The target is a STAS/SEC14 domain-containing protein from Nonlabens, or possibly one domain of it.

Target sequence: MIKLIAVENPEILAFKVIQELEKDDVDWLIERIAKREKRQDESVLLYVEFEDFGELTITRIWDHFKMLLNHIMELLATVKKIAVVTSNISLREKLSMEFKIVPKIAFNSFDLHEKDVAADWLVKEK

Starting nanobody, numbered sequentially along the chain: QVQLVESGGGLVQAGGSLRLSCAASGRTSSIDIMAWFRQAPGKEREFVAAVNRDGDTLYADSVKGRFTISRDNAKNTVFLQMNSLKPEDTAVYYCAAFVWSYRGKRRRATNYWGQGTQVTVSS

This is the structural model for those sequences.
Amino acid sequence: MIKLIAVENPEILAFKVIQELEKDDVDWLIERIAKREKRQDESVLLYVEFEDFGELTITRIWDHFKMLLNHIMELLATVKKIAVVTSNISLREKLSMEFKIVPKIAFNSFDLHEKDVAADWLVKEK
Amino acid sequence: QVQLVESGGGLVQAGGSLRLSCAASGRTSSIDIMAWFRQAPGKEREFVAAVNRDGDTLYADSVKGRFTISRDNAKNTVFLQMNSLKPEDTAVYYCAAFVWSYRGKRRRATNYWGQGTQVTVSS
Repeated sequence: MIKLIAVENPEILAFKVIQELEKDDVDWLIERIAKREKRQDESVLLYVEFEDFGELTITRIWDHFKMLLNHIMELLATVKKIAVVTSNISLREKLSMEFKIVPKIAFNSFDLHEKDVAADWLVKEK
Repeated sequence: QVQLVESGGGLVQAGGSLRLSCAASGRTSSIDIMAWFRQAPGKEREFVAAVNRDGDTLYADSVKGRFTISRDNAKNTVFLQMNSLKPEDTAVYYCAAFVWSYRGKRRRATNYWGQGTQVTVSS
């Protein structure tokens, strides 16, 4: 399950992943990003927070990550920066490796105690 | 305009190898990412592998370790070396090129697709 969350800065499109992602969650996420980009006529600053959960749930999130690859062109066209907030070090490392192919999307990851740092990083021009 | 032409598909026995090629022509200087996708009958088109201008690569988990993507930037050609082929690799393989363009501050991706080449892996 994935839901929109509010963060202080209105420039940020923020989501929270609860338990696990399903195919419909991924499709919904991609649609929401595209709608936001079109509405604001500007590339999206994306904040994604993962609820703290076990490794089996992380592995299942990765099974659905393959569907994001089918949407790589939409992500390349609509997203400027992505901040991922999670306590899971393995997830942070895996995401960092996958984003190497798309250097035009700025990617960074943060611990659950660093939510404000993540939001500040997203709105930096550099 | 970019045109893509795939070659190298065919029939091969399980465990065998094939090498796919895709040559890009036209306005090729703007191509940033070249990729392979595949589509089996009754299934959605799925990502296989991609390579950017700098040689960074990305693979679907199902082909990692068996397939190798490579790119000749001077000739705007992408290759897919497919080893240890399995019957589930049977599909039409499509070459794709991803081009960025800008409208003001907005980045837009335009994609181009080849016609596809059939790969059939028999047991």

All structures here are computed models, and the binding outcomes drawn from them are predictions rather than measurements.

The first mutant, W100F in the binder's CDR3, was predicted to leave the stability of the complex about the same. Phenylalanine lay against target L76 and K104 just as tryptophan had, suggesting that the larger ring was dispensable. The starting design remained the incumbent, the best design so far and the parent of the next mutant.

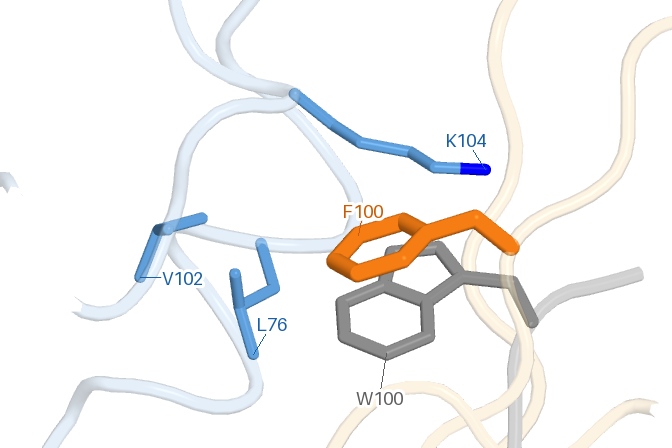
W100F beside target L76, V102 and K104, with the old side chain gray, the new one orange and target residues blue. In every panel, a dashed line is a polar contact in that particular model; the text follows the consensus of the predictions, so the two can differ.

D56T/R107Y also made little predicted difference and was set aside. In CDR2, threonine settled against target K100 and I101, which aspartate had only grazed. In CDR3, tyrosine kept the contact with target K104 but traded arginine's hydrogen bonds to the backbone of target L76, V79 and K104 for a backbone hydrogen bond with target S43. Gains and losses may have cancelled.

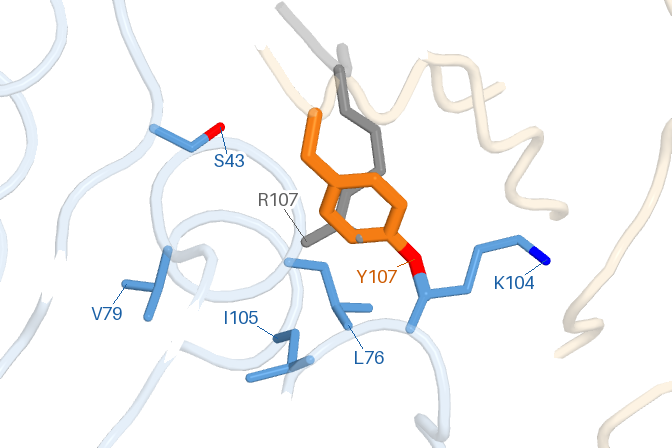
R107Y with target S43, L76, V79, K104 and I105.

N52I/R107Y was predicted to destabilize the complex. The mutant could not be placed reliably on the target, so its contacts were unknown. Since R107Y had just been tolerated, suspicion fell on CDR2, where N52 had hydrogen-bonded to the backbone of target I101. An isoleucine side chain cannot make that bond.

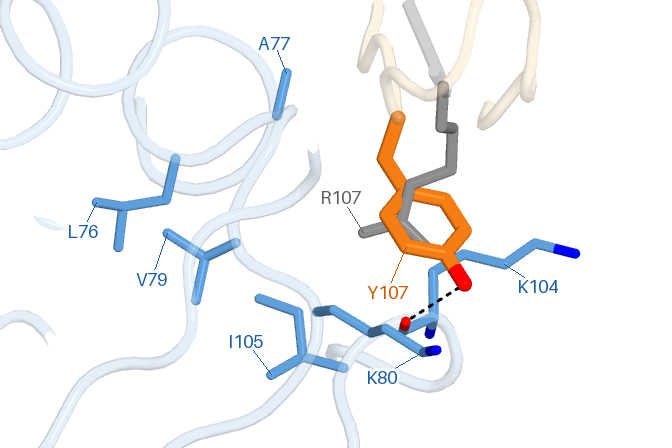
R107Y among target L76, A77, V79, K80, K104 and I105.

For L58N/T110M, the prediction was a large destabilization, with no dependable binding geometry. L58 in CDR2 had rested against target L69 and I101, whereas T110 in CDR3 had no lasting contact. A polar amide between two aliphatic side chains was the likelier cause, although the swaps were not separated.

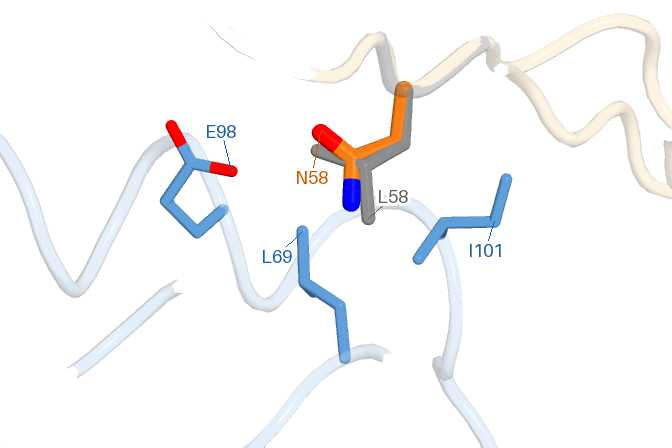
L58N near target L69, E98 and I101, overlaid on the incumbent's pose.

L58F/R107Q was likewise predicted to destabilize the complex, and its pose was uncertain. Phenylalanine kept position 58 hydrophobic but may have fitted poorly against target L69 and I101. Alternatively, glutamine may have been too short to reproduce arginine's bonds to the target backbone.

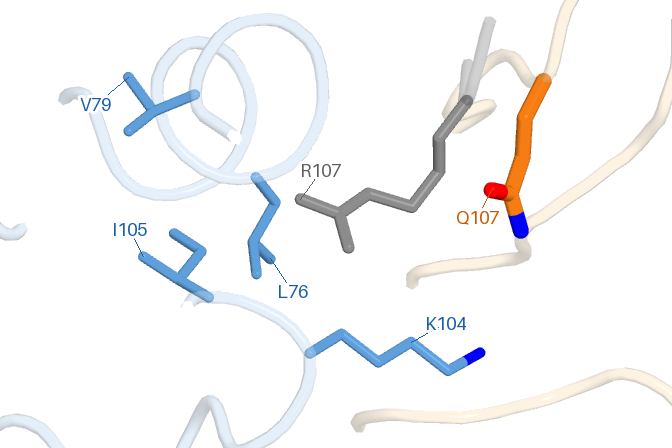
R107Q near target L76, V79, K104 and I105, overlaid on the incumbent's pose.

Predicted stability hardly moved with D32E/V51M, and the incumbent stayed. Position 32 in CDR1 only brushed target K104, and position 51 in CDR2 only brushed target I101, both before and after the swaps. Small shifts elsewhere, including a new hydrogen bond from binder N52 to the backbone of target K100, brought no net benefit.

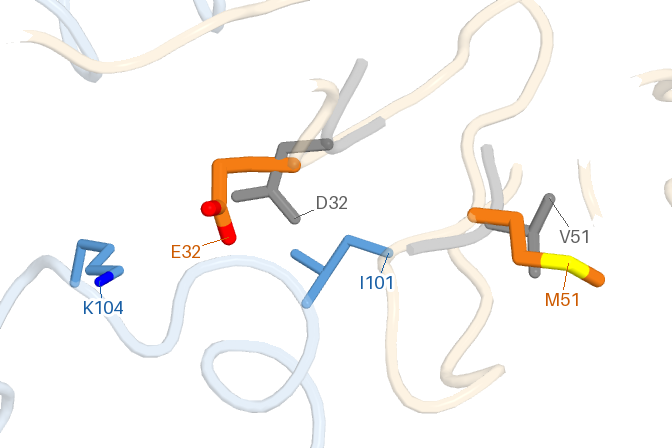
D32E/V51M with target I101 and K104.

F98I/N111P, both in CDR3, was predicted to stabilize the complex greatly and became the incumbent. Phenylalanine had touched target M73, while isoleucine reached both M73 and L76. Proline kept asparagine's contact with target M73, offering it a nonpolar ring and perhaps stiffening the loop.

Binder A96 also joined the cluster around target M73, binder F37 met target N70, and binder I33 reached target V102. Closer hydrophobic packing apparently outweighed the loss of a salt bridge between binder R106 and target E37, though neither swap could take sole credit.

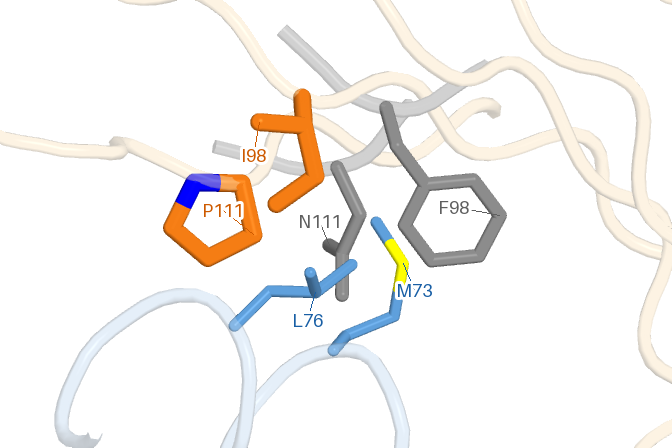
F98I/N111P against target M73 and L76.

Y59M/I98F, built on this new incumbent, was predicted to destabilize the complex. Methionine in CDR2 gave up tyrosine's faint contact with target L69. The restored phenylalanine no longer reached target L76, and binder P111 and W113 both lost touch with target M73. This suggested that the rigid ring hindered its neighbors' packing, though Y59M may have contributed.

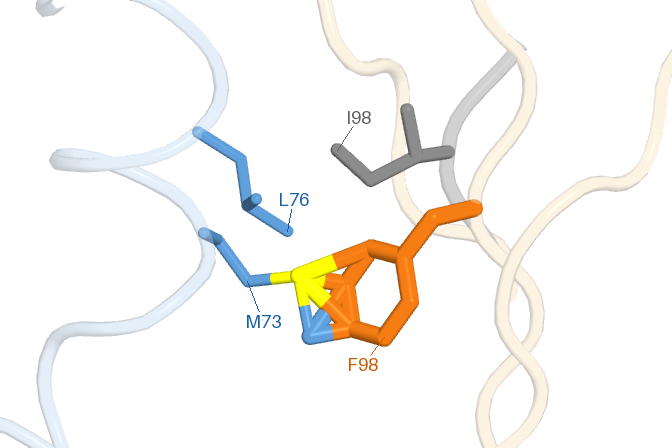
I98F beside target M73 and L76.

A large destabilization was predicted for N52W/R107Y, which yielded no trustworthy pose. The swaps removed two residues that had hydrogen-bonded to the target backbone, N52 at I101 and R107 at K104. Given the earlier tolerance of Y107, bulky tryptophan in place of the small amide seemed the greater problem.

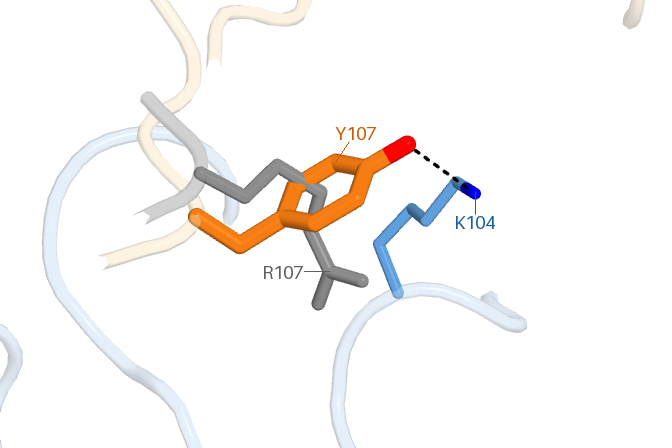
R107Y next to target K104.

The CDR1 mutant D32S/I33R was predicted to destabilize the complex severely, again without a well-defined pose. D32 had been marginal to the interface, but I33 had sat against target L76 and V102. Burying arginine's charge on that nonpolar surface would probably be costly.

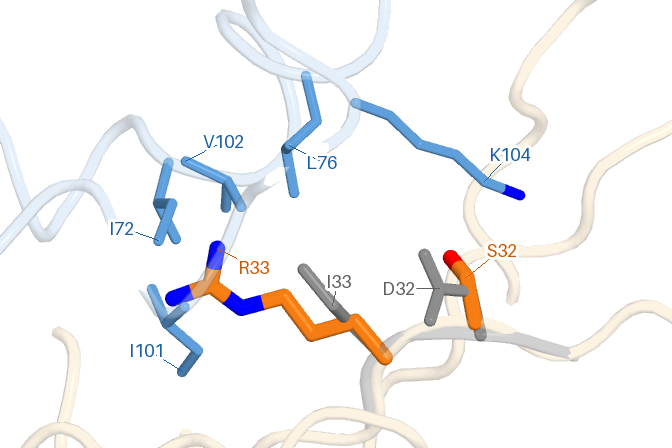
D32S/I33R near target I72, L76, I101, V102 and K104, overlaid on the incumbent's pose.

With N52D/R107W, predicted stability fell sharply and the binder's placement was unresolved. Aspartate matches asparagine in size but cannot donate a hydrogen bond to a backbone carbonyl, which may be what the target offers at I101. Tryptophan could also have crowded target K104.

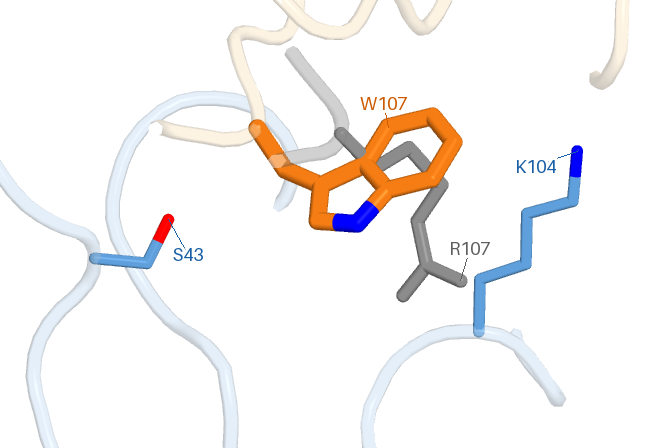
R107W near target S43 and K104, overlaid on the incumbent's pose.

I33L was predicted to stabilize the complex and was carried forward. Leucine kept the contact with target L76 and lay against I101 instead of V102. As a lone swap between isomers, it pointed to shape: branching one carbon farther from the backbone apparently suited this hydrophobic patch better.

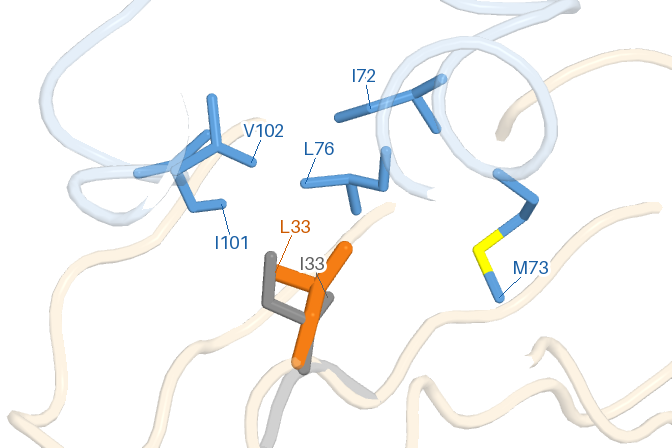
I33L among target I72, M73, L76, I101 and V102.

D56Y/W100D was predicted to stabilize the complex further, making it the next incumbent. Tyrosine lay against target K100, which aspartate had scarcely reached, and an aromatic ring is a good partner for lysine's long aliphatic stem. At binder position 100, a salt bridge to target K104 replaced tryptophan's packing on that residue. Either or both could explain the gain, which came despite a lost salt bridge between binder R108 and target D41.

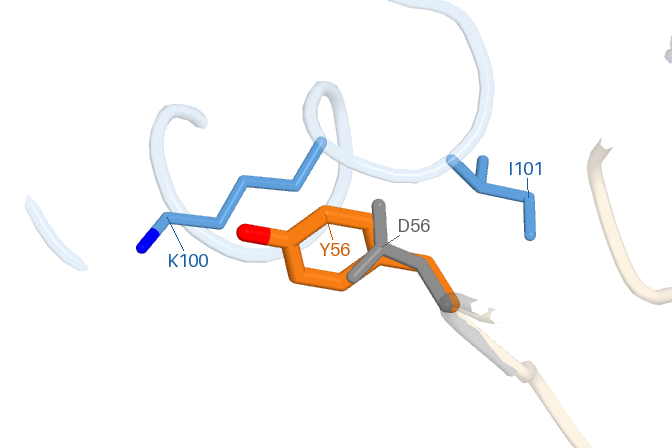
D56Y beside target K100 and I101.

Y56R was predicted to be roughly neutral, so tyrosine was retained. Arginine also lay along target K100 despite their like charges, implying that a ring was not essential there. Binder R108 regained its salt bridge to target D41, while binder N52 lost its hydrogen bond to the backbone of target K100.

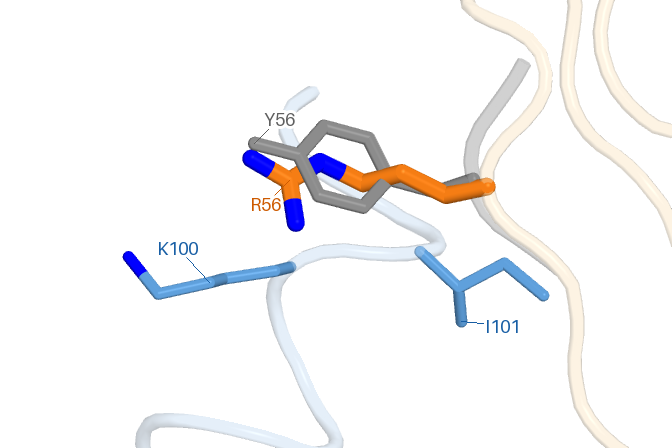
Y56R beside target K100 and I101.

N52V/P111A was predicted to destabilize the complex. Valine lost asparagine's hydrogen bonds to the backbone of target K100 and I101 and made only glancing contact with I101. Binder L33 also came away from target I72 and I101. Alanine still touched target M73, so the visible damage centered on position 52, although losing proline's rigidity may have mattered too.

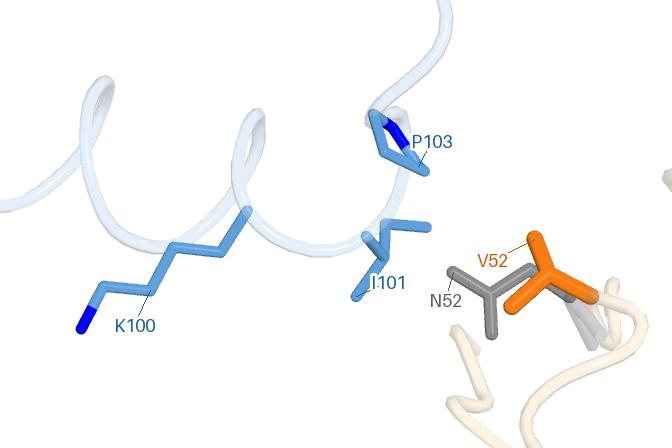
N52V near target K100, I101 and P103.

The best design overall carried I33L/D56Y/F98I/W100D/N111P. Its modelled interface was well defined, and its complex was predicted to be far more stable than the starting one.

Final sequence: QVQLVESGGGLVQAGGSLRLSCAASGRTSSIDLMAWFRQAPGKEREFVAAVNRDGYTLYADSVKGRFTISRDNAKNTVFLQMNSLKPEDTAVYYCAAIVDSYRGKRRRATPYWGQGTQVTVSS

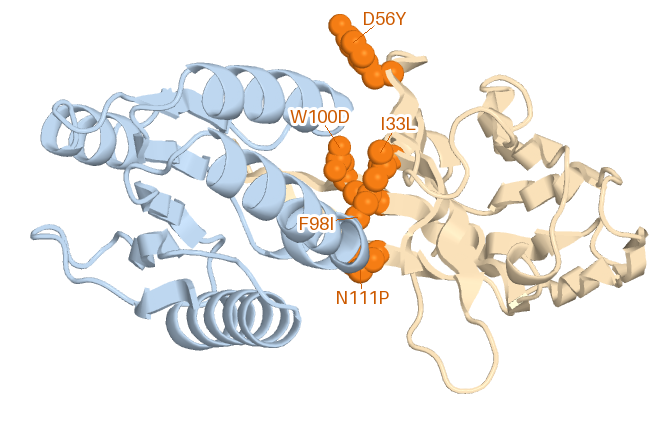
The final complex, with the target pale blue, the binder pale orange and the side chains that differ from the start as orange spheres.

Against this target, the predictions favored close nonpolar packing on the helical surface formed by L69, I72, M73, L76 and I101. The binder supplied it with aliphatic side chains at L33, L58 and I98, while P111, A96, F37 and W113 closed around target M73 and F47 covered target L69 and I72. They also favored keeping binder N52, a small amide bonded to the backbone of target K100 and I101, since every mutant that replaced it fared worse, though always alongside a second swap.

Around that core, the favored design had a large side chain at binder position 56 against target K100 and an aspartate at binder position 100 facing target K104. Its other salt bridges paired binder E44, R45, D61 and R106 with target K23, E74, K66 and E42, respectively, but these positions were never varied. With the caution that the evidence came from paired swaps, the predictions argued against charge at binder position 33, a polar amide or aromatic ring at 58, and phenylalanine at 98.